The target is a DUF1488 domain-containing protein from Aliidongia.

Target sequence: MPIFTFPDDAEWDDELRAVVFSVEVGEYRGQIRVPRSLFQSLLPVSPTPEACVEAFHLERARFEQAVERRIRERRLSPDGNIDLSIADLKQ

Starting nanobody, numbered sequentially rather than by an antibody scheme: QVQLQESGGGLVQAGGSLRLSCAASGNISSINSMGWYRQAPGKEREFVAGILGRLTFYADSVKGRFTISRDNAKNTVYLQMNSLKPEDTAVYYCAASLRGSVDLYWGQGTQVTVSS

Computed backbone of the complex, before any changes:
Amino acid sequence: MPIFTFPDDAEWDDELRAVVFSVEVGEYRGQIRVPRSLFQSLLPVSPTPEACVEAFHLERARFEQAVERRIRERRLSPDGNIDLSIADLKQ
Amino acid sequence: QVQLQESGGGLVQAGGSLRLSCAASGNISSINSMGWYRQAPGKEREFVAGILGRLTFYADSVKGRFTISRDNAKNTVYLQMNSLKPEDTAVYYCAASLRGSVDLYWGQGTQVTVSS
């Protein structure tokens, strides 16, 4: 089983309008983007930067497992990073 | 599945107060967050207030007048609305997100009408 490492580095990125965090597995180092639009469809509260970061922390394992699934299935975004969508959380 | 039931709406004069309740039933142990939205005729549904984890959130238009709170023993979220204005007139909807779910759960709404 490959070992996934998720540094404790999640933060809001104003230019990307997303929560961004990192994943490391083997030699792969990836940036994960959880766009505001995902939180907007997921949460009953306004998806401000603070709300999105809090929502990420409340369900951190869920987001991390979605990333692991994307990597195991070799489904990276064209730039070699990962943009999560609501579909990634349905598994 | 979770069901949400709003109550406490009604007709009130400007400057008055109302307290809305949103009672959750069903698989409620997983409720991660709850919030209130409102929709006036011909307008888009807009965020009013919410609770997410330890944080509370308010739309700018209601800050200082509305207070959201939660009673975990009753699985109920309250919206205390003070200093009501005619522009607060709307159907108020409760919404919840569950841990492990991608679906938001909505109530059917309760009408609040604020007269001059």
């Amino acid at each position: 089983m490959p070992i996934f490492t998720f540094p404790d580095d999640a933060e809001w990125d104003d230019e990307l309008r997303a929560v961004v965090f990192s994943v490391e597995v083997g030699e792969y180092r990836g940036q994960i983007r959880v766009p505001r639009s995902l939180f907007q469809s997921l949460l009953p509260v306004s998806p401000t930067p603070e709300a999105c970061v809090e929502a990420f922390h409340l369900e951190r394992a869920r987001f991390e497992q979605a990333v692991e699934r994307r990597i195991r299935e070799r489904r990276l975004s064209p730039d070699g990073n990962i943009d999560l969508s609501i579909a990634d959380l349905k598994q | 599945q979770v069901q949400l039931q709003e109550s406490g709406g009604g007709l009130v004069q400007a400057g008055g107060s109302l307290r809305l309740s949103c009672a959750a039933s069903g698989n409620i142990s997983s409720i991660n967050s709850m919030g209130w939205y409102r929709q006036a005729p011909g307008k888009e549904r807009e965020f009013v207030a919410g609770i997410l984890g330890r944080l509370t959130f308010y739309a700018d238009s209601v800050k200082g007048r509305f207070t959201i709170s939660r009673d975990n023993a009753k699985n109920t979220v309250y919206l205390q609305m003070n200093s009501l204005k005619p522009e607060d007139t709307a159907v108020y909807y409760c919404a919840a997100s569950l841990r492990g779910s991608v679906d938001l759960y909505w109530g059917q709404g309760t009408q609040v009408t604020v007269s001059s």

All structures and outcomes here are computed predictions of the interface, and none is a laboratory measurement.

## Design 1: G50L

Gly50, in the binder's CDR2, only grazes target Val45. Replacing it with leucine is predicted to impair binding, so the starting design remains the parent sequence. The variant cannot be placed reliably on the target. Glycine has no side chain, and the space it leaves may be too narrow for leucine.

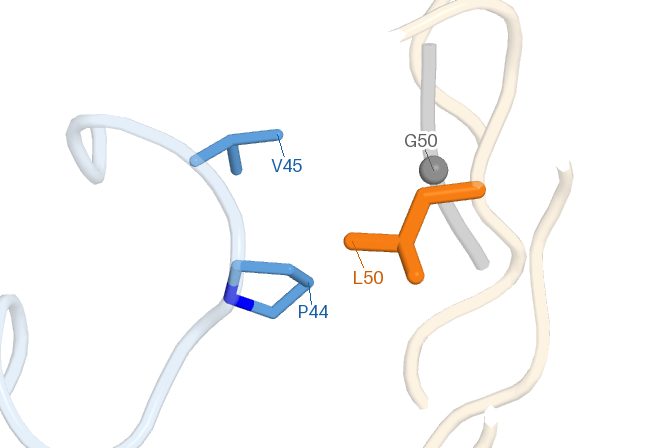
G50L near Pro44 and Val45, with the old residue gray, the new one orange and the target blue. Each close-up shows one of several predicted models, with close polar atoms joined by dashes; the description keeps to bonds found in a majority of the models.

## Design 2: F57Y

F57Y adds a hydroxyl to a CDR2 ring that rests on target Ala51. The design is inferior by the score, and Phe57 stays. Its binding geometry is uncertain, but a hydroxyl could be costly to bury against a nonpolar surface without a hydrogen-bond partner.

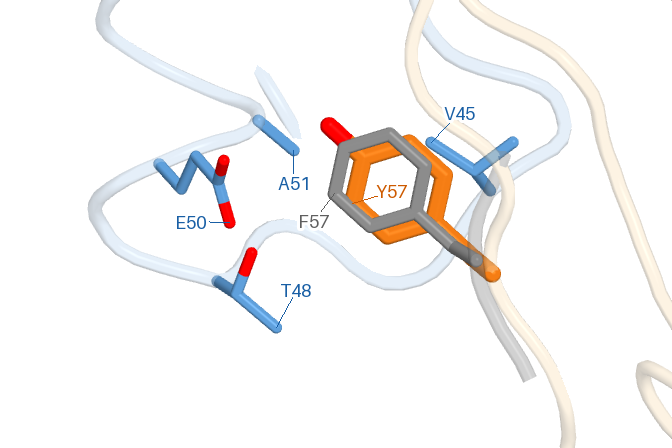
F57Y with target Val45, Thr48, Glu50 and Ala51.

## Design 3: S33L

In CDR1, S33L replaces a small polar residue lying against target Pro44. The predicted effect is negative, and serine is kept. No dependable model of the complex emerges. Although leucine suits proline's nonpolar ring chemically, it may be too large for this spot.

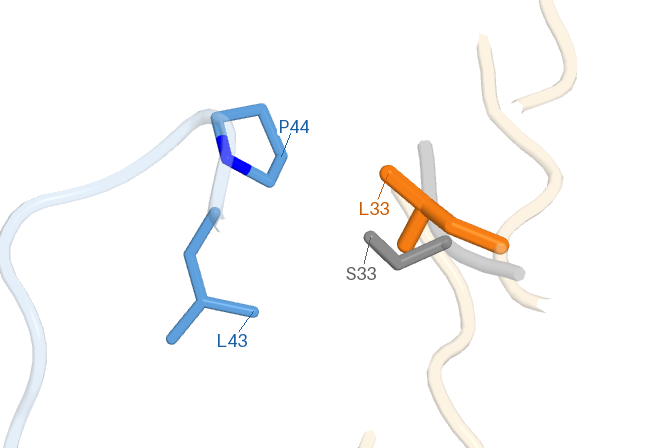
S33L beside target Leu43 and Pro44.

## Design 4: R99N

Arg99 of CDR3 lies against target Glu59. Substituting asparagine is computed to be unfavorable, leaving the parent sequence unchanged. The new contacts are unresolved. The shorter, neutral side chain plausibly gives up both reach and an attraction to the acidic glutamate.

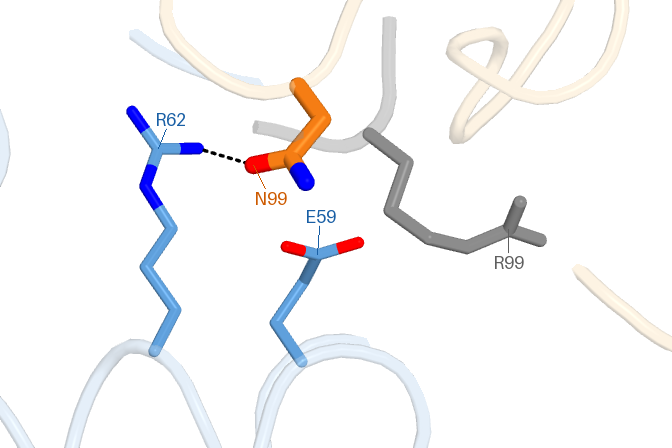
R99N with target Glu59 and Arg62.

## Design 5: S101K

S101K alters a CDR3 residue whose backbone forms a hydrogen bond with target Arg62. Lysine is predicted to impair binding and is not adopted. With the variant's position in doubt, the cause is speculative: a long side chain may crowd the loop, and its positive charge may repel the arginine.

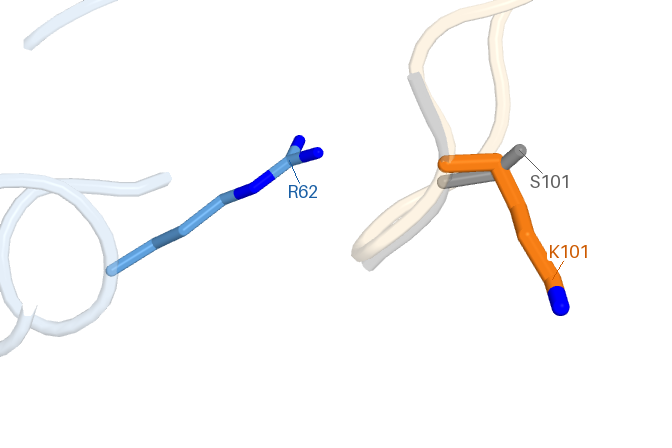
S101K near target Arg62.

## Design 6: S33D

S33D puts an acid in place of the binder serine that touches target Pro44. By the score, the design is far inferior, so Ser33 remains. The prediction settles on no clear arrangement. A carboxylate pressed against proline would lose water without gaining a partner, which could explain why it fares worse than leucine.

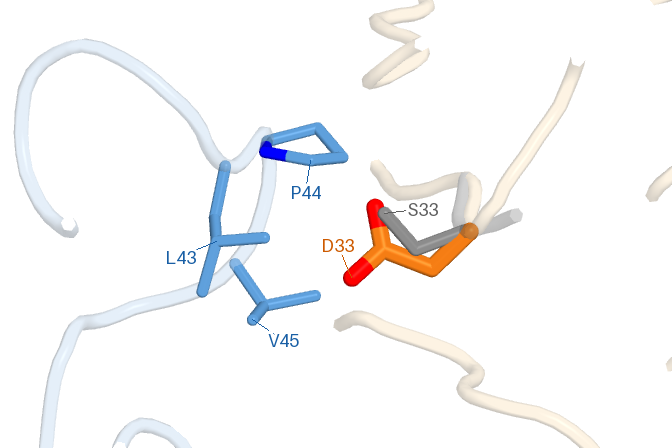
S33D laid onto the earlier design's pose, with target Leu43, Pro44 and Val45.

## Design 7: L52Y

Leu52 of CDR2 nestles among target Leu43 and Val45, in a loop, and Glu54, Ala51, Ala55 and Leu58, on a helix. With tyrosine here, the predicted effect is strongly negative, and the substitution is dropped. No trustworthy placement is found. This largely nonpolar pocket may be too tight for a rigid ring.

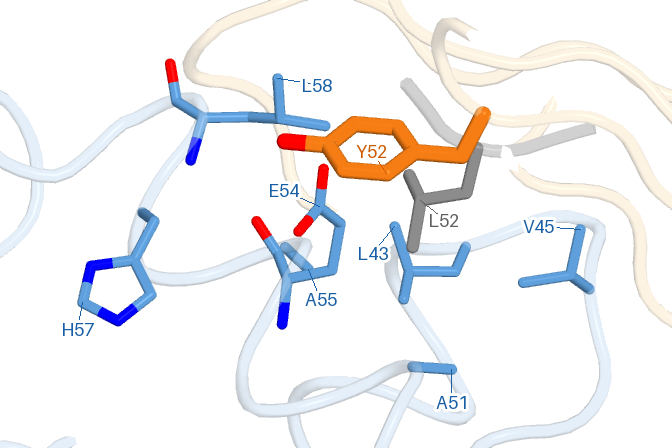
L52Y laid onto the earlier design's pose, with target residues including Leu43, Val45, Ala55 and Leu58.

## Design 8: L104Y

L104Y exchanges the CDR3 leucine that covers target Leu43 and Pro44 for tyrosine. The change is computed to be unfavorable, and the parent sequence stands. The modelled complex is unreliable, though a broad ring with a polar tip may fit this patch less closely than leucine.

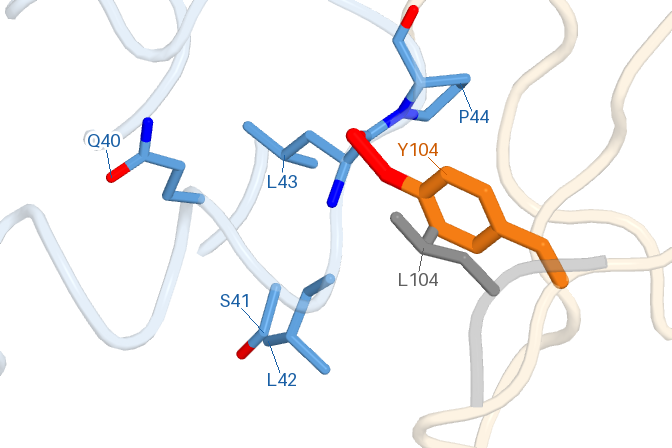
L104Y alongside target residues Gln40 through Pro44.

## Design 9: L52F

L52F places phenylalanine in the pocket between target Leu43 and Leu58 that the binder's Leu52 fills. It is predicted to impair binding severely, and leucine is retained. Again the binder has no well-defined position. Because phenylalanine lacks tyrosine's hydroxyl, the likely problem with both is the size and shape of the ring.

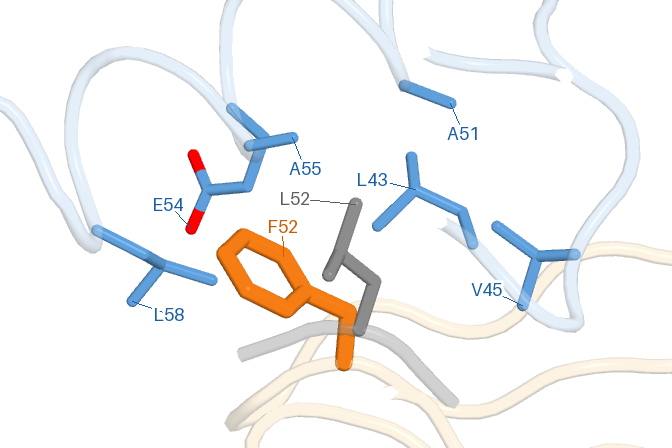
L52F laid onto the earlier design's pose, with target residues including Leu43, Ala51, Ala55 and Leu58.

## Design 10: L55Y

Leu55 in CDR2 leans on two acidic target residues, Glu50 and Glu54. The tyrosine variant is inferior by the score and is set aside. Its contacts cannot be assigned with confidence. Tyrosine adds bulk but offers no charge to complement the glutamates.

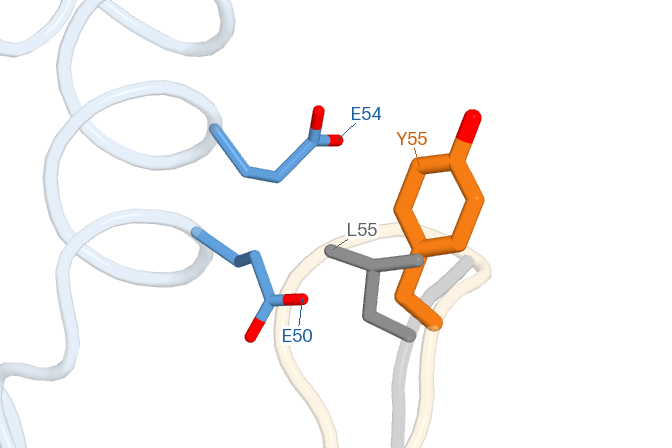
L55Y with target Glu50 and Glu54.

## Design 11: S101G

S101G removes the side chain from the binder residue whose backbone bonds to target Arg62. The predicted effect is positive, and this design becomes the parent sequence. Gly101 keeps that hydrogen bond, while the backbone of the neighboring Gly100 gains its own to Arg62. Glycine's conformational freedom probably lets the loop turn both backbone groups toward the arginine.

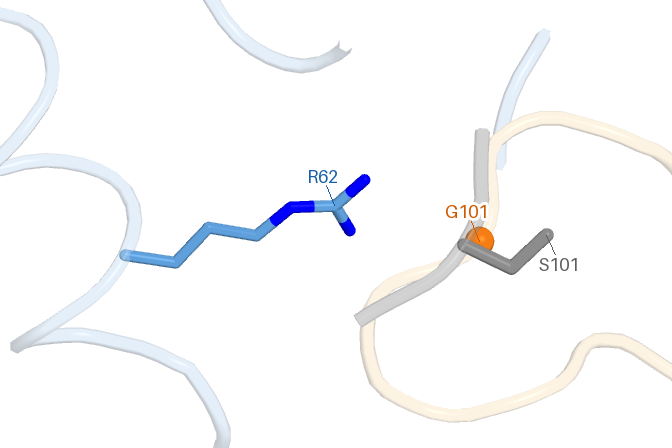
S101G beside target Arg62.

## Design 12: L55R

L55R introduces a positive charge where the binder's leucine meets target Glu50 and Glu54. The design is superior by the score, so Arg55 is carried forward with Gly101. The arginine lies against Glu54 but not Glu50, and binder Arg99 loses its contact with target Glu59. Since fewer contacts accompany a better outcome, charge complementarity, which neither leucine nor tyrosine provides, is the likely source of the gain.

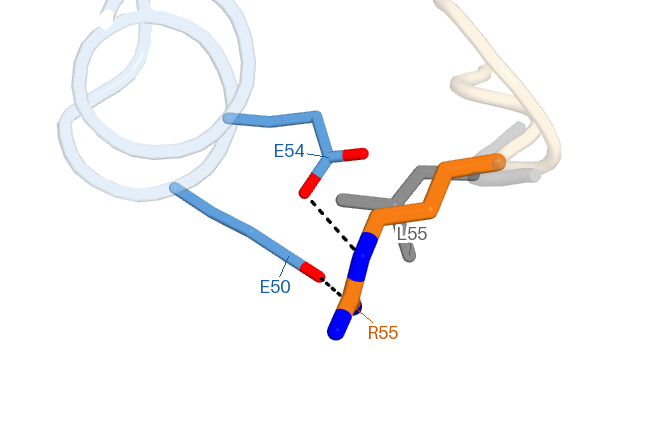
L55R with target Glu50 and Glu54.

## Design 13: G101W

G101W installs the largest side chain at the binder glycine whose backbone bonds to target Arg62. This is computed to be unfavorable, and Gly101 stays.

Trp101 reaches target Phe39, Leu42, Leu43, Ala55, Glu59 and Phe63. Binder Leu52 also gains contact with Val45, and binder Ser97 bonds to the backbone of Leu42. However, position 101 loses its bond to Arg62, and binder Val102 parts from target Ile86 and Leu89. The ring appears to gain its packing by displacing CDR3 from more valuable interactions.

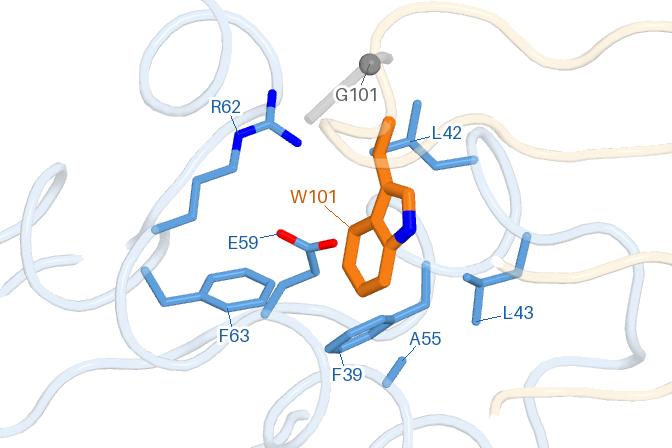
G101W with target residues including Phe39, Leu42, Leu43, Arg62 and Phe63.

## Design 14: G101Y

G101Y puts tyrosine at the same binder position, which meets target Arg62 through its backbone. Binding is predicted to be impaired, and the parent sequence is unchanged. The hydrogen bond survives, so the contacts do not explain the result. Glycine outscores serine, lysine, tryptophan and tyrosine here, suggesting that the loop benefits from its flexibility.

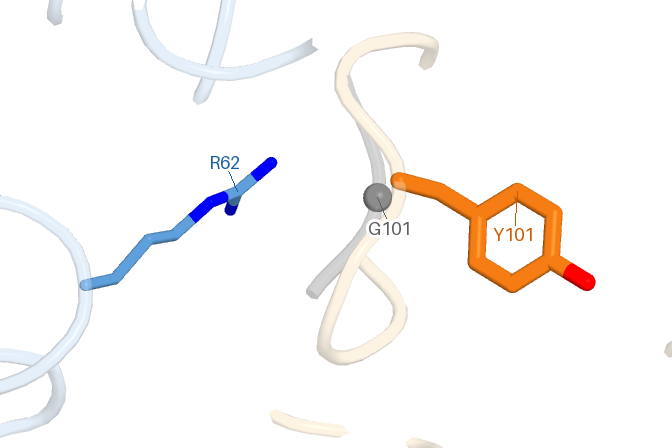
G101Y near target Arg62.

## Design 15: L104N

In the parent sequence, binder Leu104 touches target Leu42, Leu43 and Pro44. Asparagine in its place is far inferior by the score and is discarded. Asn104 forms a hydrogen bond to the backbone of Leu43, and binder Arg55 gains contact with Glu50, but the leucine's packing is gone. A polar bond apparently cannot compensate for uncovering this hydrophobic patch.

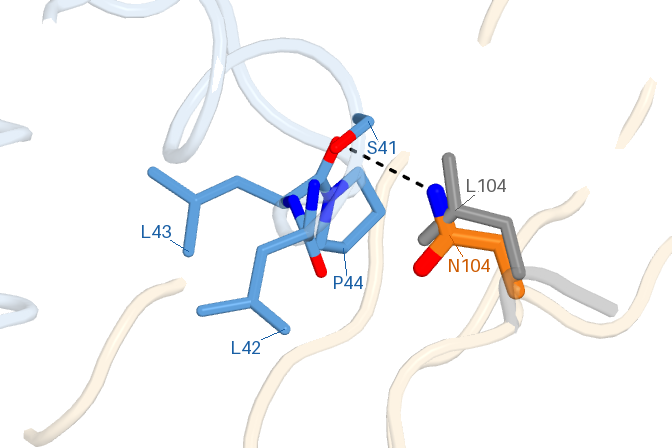
L104N alongside target Ser41, Leu42, Leu43 and Pro44.

## Design 16: S33A

S33A removes the hydroxyl from the binder serine resting on target Pro44. The substitution is computed to be favorable, and Ala33 joins Arg55 and Gly101 in the parent sequence. Alanine keeps the same contact. Considered with leucine and aspartate, it suggests that the site prefers a side chain that is both small and nonpolar.

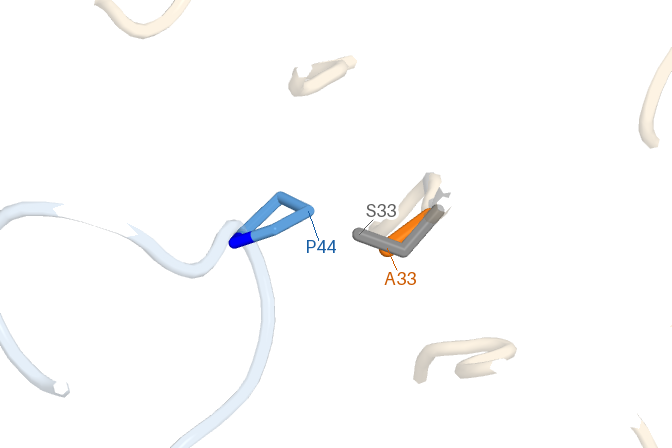
S33A beside target Pro44.

## Design 17: G100D

The backbone of Gly100 in CDR3 forms hydrogen bonds with target Glu59 and Arg62. Aspartate here has a strongly negative predicted effect, so glycine is kept. Asp100 makes no persistent contact with the target. Its negative charge, held close to the backbone, may be repelled by Glu59 and pull the loop away from both partners.

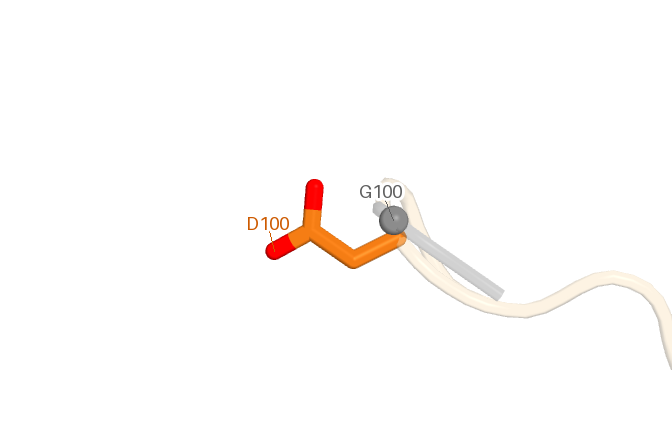
G100D, with the old binder laid onto the new pose and no target residue close enough to be drawn.

## Design 18: G100Q

G100Q substitutes a neutral amide for the binder glycine bonded to target Glu59 and Arg62. The score is essentially unchanged, and the parent sequence keeps Gly100. Glutamine preserves both backbone bonds. This position can therefore accommodate a side chain in the model, which points to charge or local geometry as aspartate's difficulty.

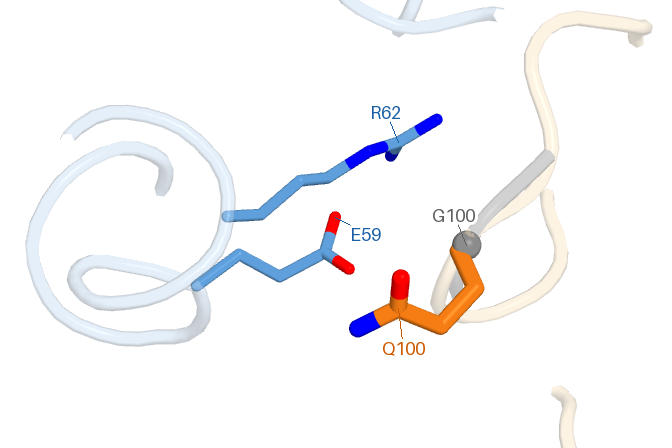
G100Q with target Glu59 and Arg62.

## Design 19: N32L

N32L replaces a CDR1 asparagine that only brushes target Glu59. The predicted effect is neutral, and the substitution is not carried forward. Leu32 settles against target Leu58 and Glu59. Elsewhere, binder Ser97 trades its contact with Pro44 for a bond to the backbone of Leu42, binder Arg99 bonds to the backbone of Leu58, and binder Leu104 gains contact with Leu42. Why these additions bring no net benefit is not evident from the contacts.

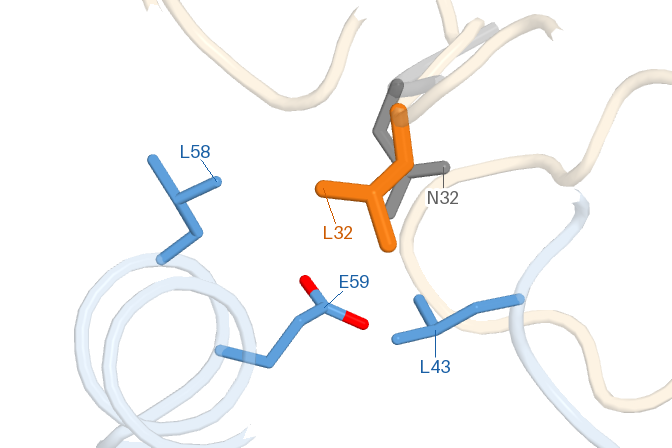
N32L with target Leu43, Leu58 and Glu59.

## The final design

Design 16, carrying S33A, L55R and S101G, is the best overall. It is far superior to the starting design by the score, and its interface is predicted with confidence.

Final sequence: QVQLQESGGGLVQAGGSLRLSCAASGNISSINAMGWYRQAPGKEREFVAGILGRRTFYADSVKGRFTISRDNAKNTVYLQMNSLKPEDTAVYYCAASLRGGVDLYWGQGTQVTVSS

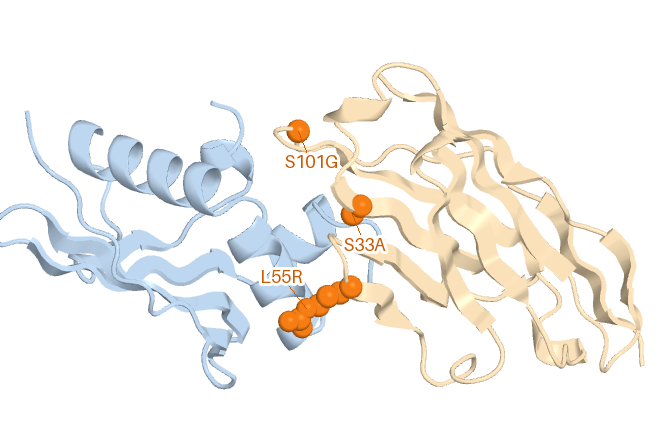
The whole final complex, with the target pale blue, the binder pale orange and the side chains that differ from the start as orange spheres.

## What the target wants from a binder

The predictions favor closely fitted nonpolar side chains around the target's Leu43–Val45 loop and the nearby helix. On the binder, these are leucine at 52 and 104, alanine at 33 and phenylalanine at 57, with glycine left at 50. Binder Tyr37, Phe47 and Ser97 also line the target loop, and Val102 reaches Leu42, Ile86, Leu89 and Lys90, although none of these four binder positions is varied.

At the charged parts of the site, the predictions favor arginine at binder position 55, which forms a salt bridge with target Glu54 in the final model, and arginine over asparagine at 99. They also favor a CDR3 backbone able to bond with target Glu59 and Arg62, using glycine at 101 and either glycine or glutamine at 100.

The most costly predicted changes are aromatic rings at binder position 52, aspartate at 33 or 100, and asparagine at 104. Added bulk at 33, 50 or 101 and tyrosine at 55, 57 or 104 are also best avoided. Across these designs, the predictions reward fit and complementary chemistry more than additional contacts.